Our target is a bacterial DUF503 domain-containing protein.

Target sequence: MQISICKINARIYASHSLKEKRRVISSIKDKVSSKYKVSIAEVGFLDSPQLTEIGISIVSNRSKHSESVIDKVLEYIEGNFPSIEVIEIDRETIGGF

Starting nanobody, numbered sequentially along the chain: EVQLQASGGGFVQPGGSLRLSCAASGYRSKPAYMGWFRQAPGKEREFVSAINSVVGDKTYYADSVKGRFTISRDNSKNTVYLQMNSLRAEDTATYYCAPVSPRTGTPLYEDPNYWGQGTQVTVSS

Co-folded model of the target and the binder:
């Protein structure tokens, strides 16, 4: 069993309230979930109107598959949400379960 | 500990070409974008180019280098390249590589020790 995990630190441009940020984050979560079979949640900076930390995970029997899906999710977020700037990415695939 | 090493500078005649390399190691959290900056003596540091260093191929260029410089990457080597063609005297500077915000053209980290010493490019007849 392989588990790929990814944590994204990002900024939401033109967001000046938690309400505006939450709308952007909800859109990202809904669209990613509808297109990819991954778990996705905001996991940090919950009280910041402009910063976010998004966690993504996927389980698979093949590490190449789970890593490829993470790549596609990252490309999707970068390409389809102009108000988000991805700053840093921390990712890992864990095996042996 | 993150290490950034820029190399490939040198002396070149106007109209010539150089290829710069930026080798990166020691990342705990990988920056989404890597870029090139340059600084001539007595001038402010200037944004040159940026590339997504993780996935995709999105690139950015300062207007002064657009059409002459090409940024690229090789993720198997953790290396970013800057191909500089049609070099001019005003391209003379020390070139640095660093993580960048492509929206603002500014470095993510301001510590000069993080960037290393850079690589000198001198364009003169």
């Amino acid at each position: 069993m392989q588990i790929s995990i990814c944590k994204i630190n990002a900024r939401i441009y033109a967001s000046h309230s938690l309400k505006e940020k939450r709308r952007v984050i909800s859109s990202i979560k809904d669209k990613v979930s509808s297109k990819y079979k991954v778990s996705i949640a905001e996991v940090g900076f919950l009280d910041s109107p402009q910063l976010t930390e998004i966690g993504i995970s996927i389980v698979s029997n093949r590490s190449k598959h789970s890593e490829s899906v993470i790549d596609k999710v990252l490309e999707y977020i970068e390409g389809n949400f102009p108000s988000i700037e991805v700053i840093e990415i921390d990712r890992e695939t864990i095996g042996g379960f | 500990e993150v290490q950034l090493q820029a190399s490939g500078g040198g002396f070149v005649q106007p109209g010539g070409s150089l290829r710069l390399s930026c080798a990166a190691s020691g990342y705990r959290s990988k920056p989404a974008y890597m870029g090139w900056f340059r600084q001539a003596p007595g001038k402010e540091r200037e944004f040159v180019s940026a590339i997504n260093s993780v996935v995709g191929d999105k690139t950015y260029y300062a207007d002064s280098v657009k059409g002459r410089f090409t940024i690229s990457r090789d993720n198997s080597k953790n290396t970013v390249y800057l191909q500089m063609n049609s070099l001019r005297a005003e391209d003379t500077a020390t070139y640095y590589c660093a993580p960048v915000s492509p929206r603002t053209g500014t470095p993510l980290y301001e510590d000069p020790n993080y960037w290393g010493q850079g690589t000198q490019v001198t364009v003169s007849s």

Every structure and outcome we discuss comes from computational prediction of the binding interface, not from measurement.

## Round 1: Y33R+R103M

A quick pass on Y33R+R103M predicts much weaker binding than the starting design. Originally, the binder's Y33, in CDR1, hydrogen-bonds to E78 on a target helix. Its R103, in CDR3, rests against the target's Y13 and E85 and hydrogen-bonds to the backbone of P82 and I84. Methionine cannot replace those bonds, but the variant has no reliable pose, and we cannot apportion blame between the mutations.

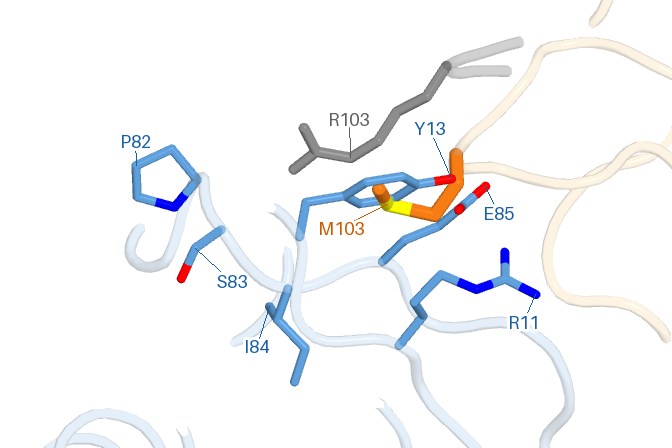
R103M, laid onto the earlier design's pose near target Y13, P82, I84 and E85, with the old side chain gray, the new one orange and target residues blue. In every panel, a dashed line is a polar contact in that particular model; the text goes by what most predictions agree on, which may be fewer bonds.

## Round 2: R103I

Against the target, the R103I form is predicted to perform worse than the starting design, still our best so far. The model cannot place it with confidence. Isoleucine is short, branched and uncharged, so it plausibly loses both arginine's reach toward Y13 and its bonds to the target backbone.

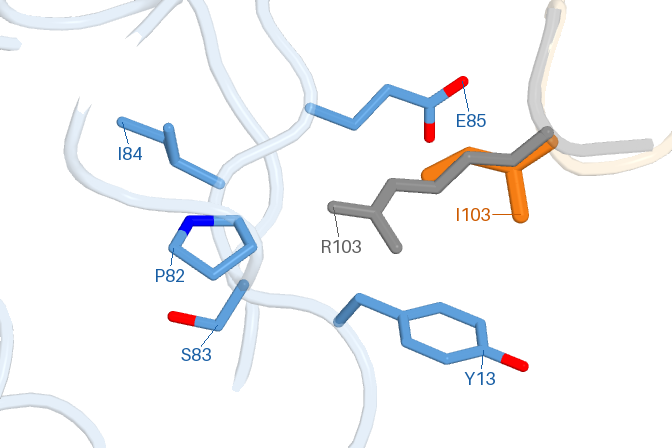
R103I beside target Y13, P82, I84 and E85.

## Round 3: R103L

Predicted binding after R103L is worse than that of the best design so far. Leucine branches farther from the backbone than isoleucine, yet the pose is again uncertain. A modest aliphatic side chain appears insufficient here.

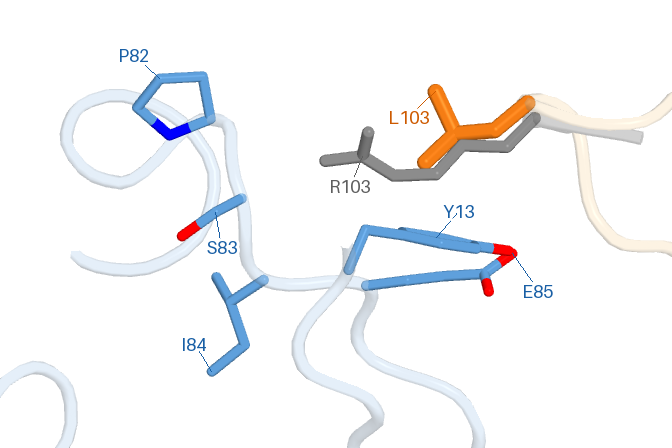
R103L with target Y13, P82, I84 and E85.

## Round 4: A32V+R103W

At first look, A32V+R103W seems neutral for predicted binding, so we keep the starting design. The binder's A32, in CDR1, lies against V86 and I87 on a target strand and makes a backbone-to-backbone hydrogen bond with I87. Valine preserves all this and also touches E88.

W103 gives up arginine's hydrogen bonds but packs against Y13, I84 and E85. Its broad ring may compensate for the lost bonds, although valine could be contributing too.

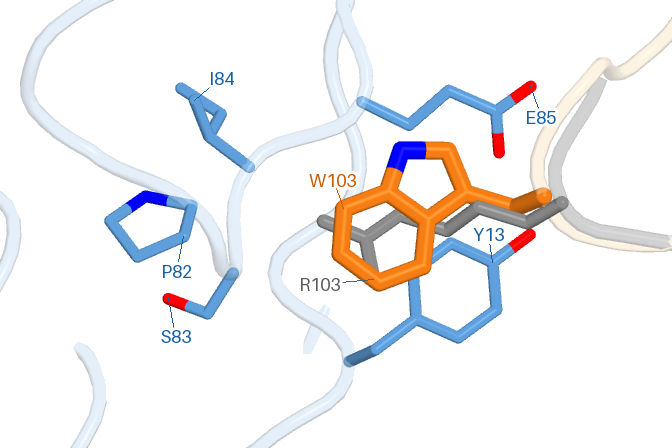
R103W among target Y13, I84 and E85.

## Round 5: K30L+R103W

The K30L+R103W form is expected to perform far worse than the best design so far, and yields no trustworthy pose. The binder's K30, in CDR1, normally pairs its backbone with that of target I89. Leucine could make the same bond, so that contact does not explain the drop. Since W103 was tolerated alongside V32, suspicion falls on K30L, but neither mutation is tested alone.

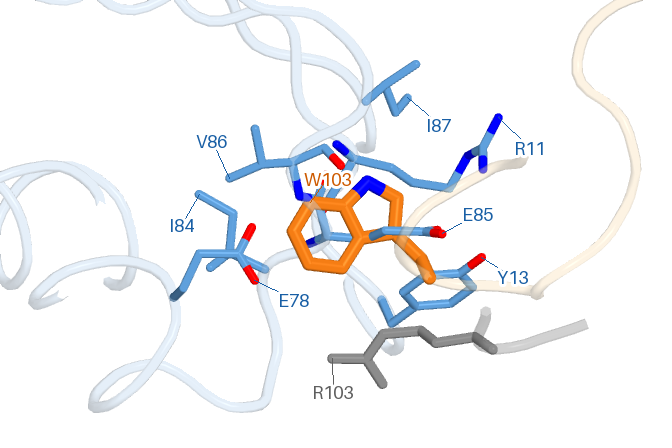
R103W, laid onto the earlier design's pose near target Y13, I84 and E85.

## Round 6: G56S

After G56S, computed binding is on a par with the best design so far, which we retain. The binder's G56, in CDR2, only grazes target E75, and serine only grazes E78. This position seems peripheral, with little for a small hydroxyl group to gain.

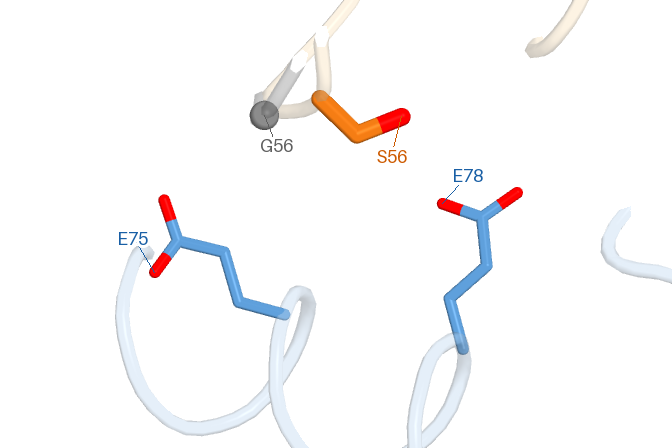
G56S near target E75 and E78.

## Round 7: R28T+A32N

A quick assessment of R28T+A32N predicts weaker binding, with no dependable pose. Both positions lie in CDR1, where R28 just brushes target D90. Threonine removes a positive charge near that acid, while asparagine brings a polar amide up to the hydrophobic V86 and I87. Either could be costly.

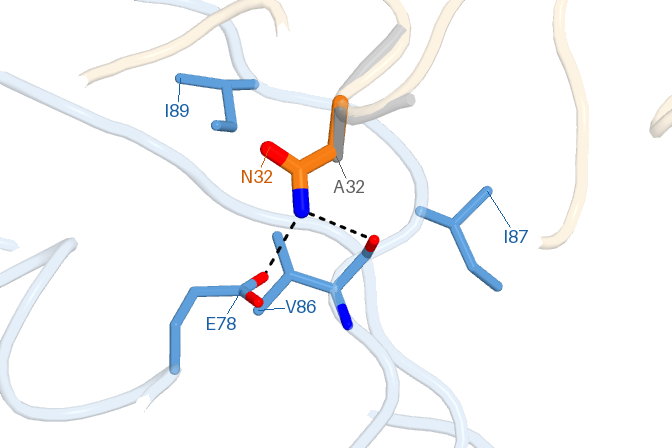
A32N next to target E78, V86, I87 and I89.

## Round 8: Y33R

In the model, the Y33R form performs worse than the best design so far. We might expect arginine to pair well with target E78, but the tyrosine's hydrogen bond gives way to an uncertain pose. Perhaps the rigid ring positions its hydroxyl, or supports the binder's loops, in a way that a flexible chain cannot.

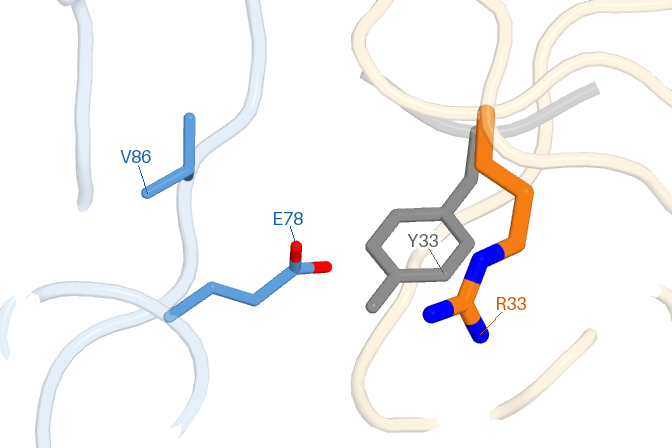
Y33R beside target E78 and V86.

## Round 9: R103P

Binding after R103P is predicted to be far worse than that of the best design so far, and no convincing pose emerges. Proline cannot reproduce arginine's reach or its hydrogen bonds to P82 and I84. It also restricts the CDR3 backbone, which may be why it fares worse than isoleucine or leucine.

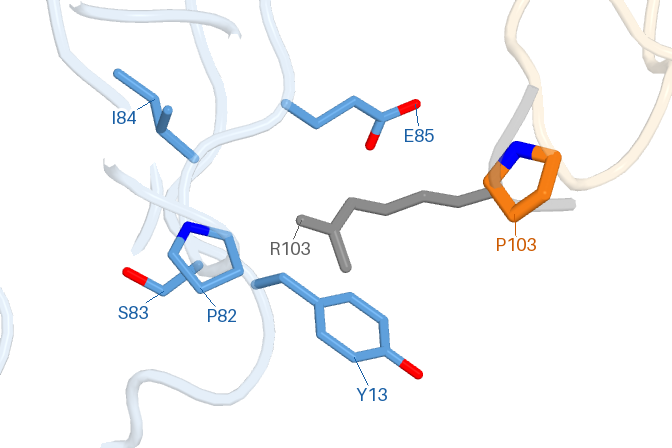
R103P with target Y13, P82, I84 and E85.

## Round 10: V54W+G56F

On a quick pass, V54W+G56F leaves predicted binding about the same, and we do not carry it forward. In CDR2, V54 touches target I89, and tryptophan extends that contact to E78 and V86. F56 settles against E75, which glycine hardly reached. Meanwhile, the binder's V55 loses its packing against L74 and E75, so the larger rings seem to trade one set of contacts for another.

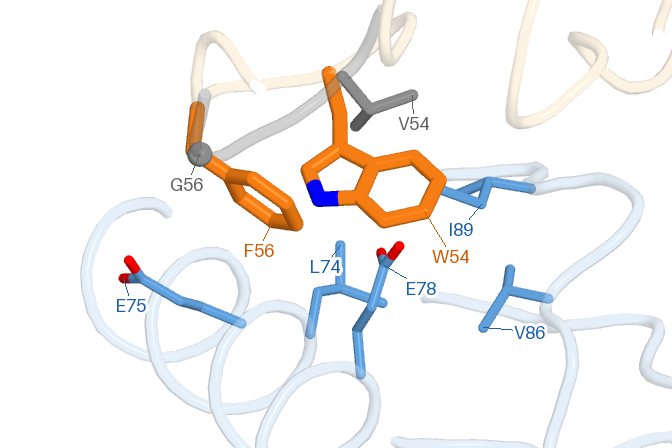
V54W+G56F with target L74, E75, E78, V86 and I89.

## Round 11: Y109K

Against the target, the Y109K form is predicted to match the best design so far, which stays in place. Y109, in CDR3, hydrogen-bonds to target E88. Lysine finds no stable partner despite its complementary charge, and the binder's L108 loses contact with I87. These contacts appear dispensable in this setting.

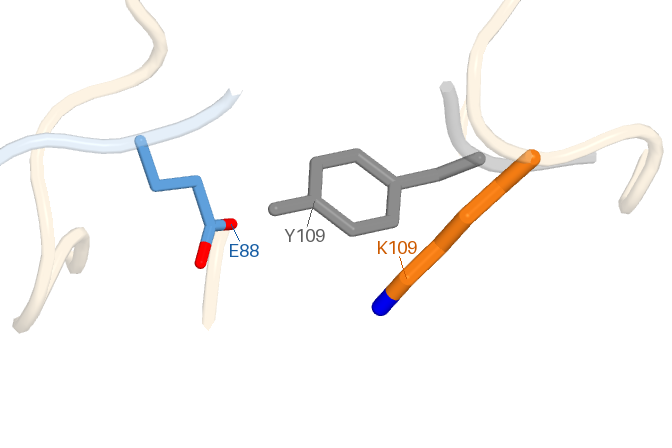
Y109K near target E88.

## Round 12: S29R+G56R

Computed binding after S29R+G56R is better, and this becomes the best design so far. In CDR1, S29 touches target E88, whereas arginine lies along both E88 and D90. That acidic surface plausibly suits it, even with the target's positive K7 close by. R56 makes no lasting contact.

CDR2 also rearranges. V54 moves from target I89 to L74 and E75, V55 lets go of D71 and L74, and the binder's K58 hydrogen-bonds to the backbone of E78. The direct contacts point toward R29, but this round cannot separate the mutations.

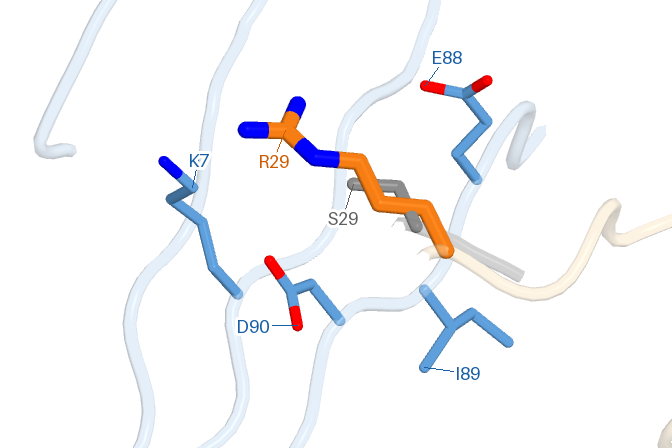
S29R among target K7, E88 and D90.

## Round 13: Y33K+S101N

A first look at Y33K+S101N predicts a large loss of binding, with no reliable pose. In the best design so far, Y33 only skims target E78 and V86, while S101, in CDR3, hydrogen-bonds to E85. Lysine removes the ring, as arginine did earlier, and the longer asparagine may not fit the serine's bonding geometry. Either or both could be responsible.

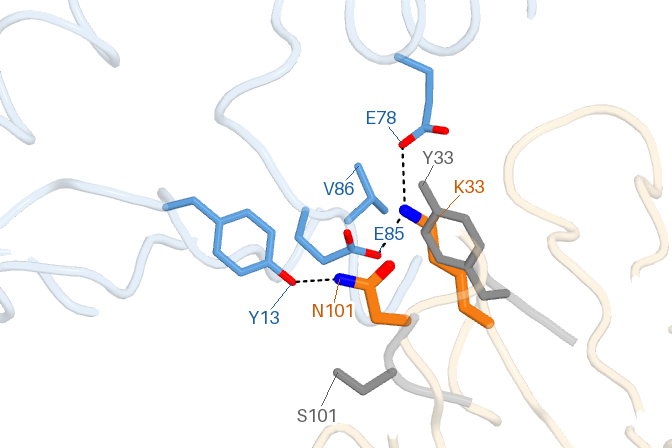
Y33K+S101N near target Y13, E78, E85 and V86.

## Round 14: A32Y

The A32Y form is predicted to outperform the best design so far, and takes its place. Tyrosine keeps alanine's packing against V86 and I87 and its backbone bond to I87. It also reaches the target helix, packing against L74 and E78 and hydrogen-bonding to E78. It probably helps by spanning strand and helix, with a ring for the hydrophobic surface and a hydroxyl for the acid.

Around it, the binder's Y33 now packs against E78, V55 regains D71, and V54 returns from the helix to I89. R29 loses its contact with D90.

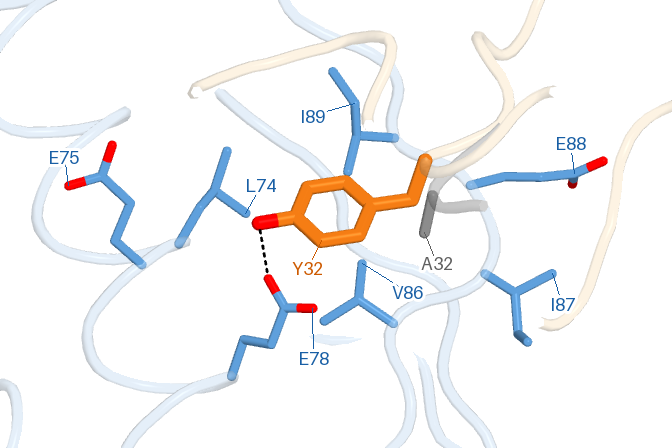
A32Y with target L74, E78, V86 and I87.

## Round 15: R56G

Predicted binding after R56G is better than that of the best design so far, so we keep this return to glycine. With Y32 present, R56 had come to rest against target E75 and form a salt bridge. Glycine gives that up and scarcely touches E75, but the binder's Y32 gains a hydrogen bond to the backbone of L74.

An exposed salt bridge can be worth little, and removing this arginine may let Y32 seat better. The result also suggests that R29 was the useful half of the earlier pair.

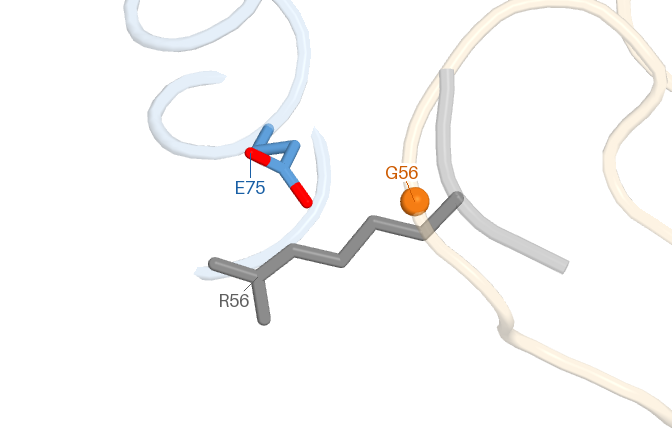
R56G beside target E75.

## Round 16: V54L

A quick pass on V54L predicts weaker binding. Leucine packs against target I89 just as valine does. Elsewhere, the binder's R28 gains a salt bridge with D90, Y32 reaches I89, and the G56 backbone hydrogen-bonds to E75, while R29 loses a hydrogen bond to target N9. That loss may matter, but the contacts do not clearly explain the outcome.

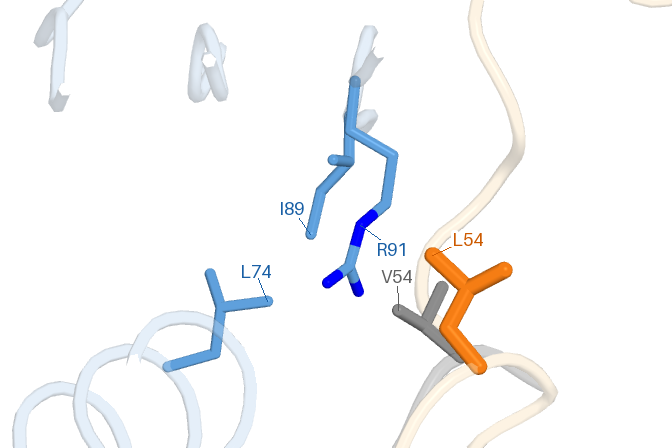
V54L near target L74, I89 and R91.

## Round 17: V54L+Y109F

Against the target, the V54L+Y109F form is predicted to perform far worse than the best design so far. L54 still touches I89, while F109, lacking the hydroxyl, loses the hydrogen bond to E88 and hardly meets it. The drop exceeds that of V54L alone, which implicates Y109F. Yet lysine lost the same bond harmlessly in an earlier design, so the cost may depend on context, or on leaving a nonpolar ring beside an acid.

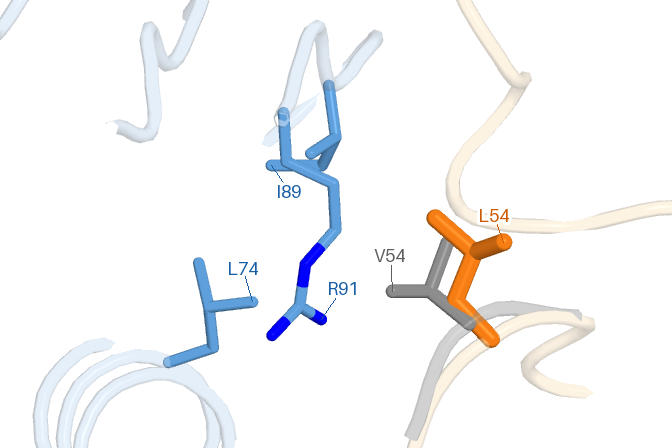
V54L with target L74, I89 and R91.

## What this target wants

The best design overall comes from round 15 and differs from the start by S29R+A32Y. It has a confidently modelled interface and far better predicted binding.

Final sequence: EVQLQASGGGFVQPGGSLRLSCAASGYRRKPYYMGWFRQAPGKEREFVSAINSVVGDKTYYADSVKGRFTISRDNSKNTVYLQMNSLRAEDTATYYCAPVSPRTGTPLYEDPNYWGQGTQVTVSS

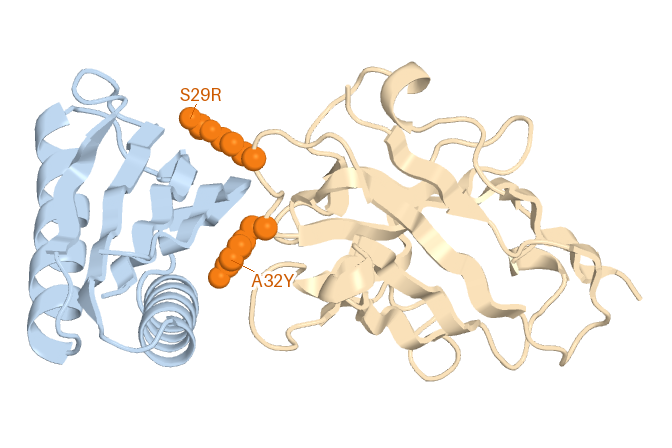
The final complex, with the target pale blue, the binder pale orange and the side chains that differ from the start as orange spheres.

The predictions favor a CDR1 that pairs with the target's strand, through backbone bonds from binder positions 30 and 32 to I89 and I87. At 32, they favor a tyrosine that covers L74, V86 and I87 and hydrogen-bonds to the helix. At 29, they favor arginine, which in the final model packs against N9 and E88, hydrogen-bonds to N9 and forms a salt bridge with E53.

The binder's Y33 and N52 also hydrogen-bond to target E78. In CDR2, the predictions favor compact side chains, with V54 against I89, V55 against D71 and E75, and glycine at 56. In CDR3, they favor keeping S101 bonded to E85, Y109 bonded to E88, and the long R103 lying against Y13 and E85 while bonding to the P82 backbone.

They argue against aliphatic residues or proline at 103, leucine at 54, especially with phenylalanine at 109, and replacing Y33 with a flexible positive side chain. Although this surface is rich in acids, added positive charge is favored only in the right place.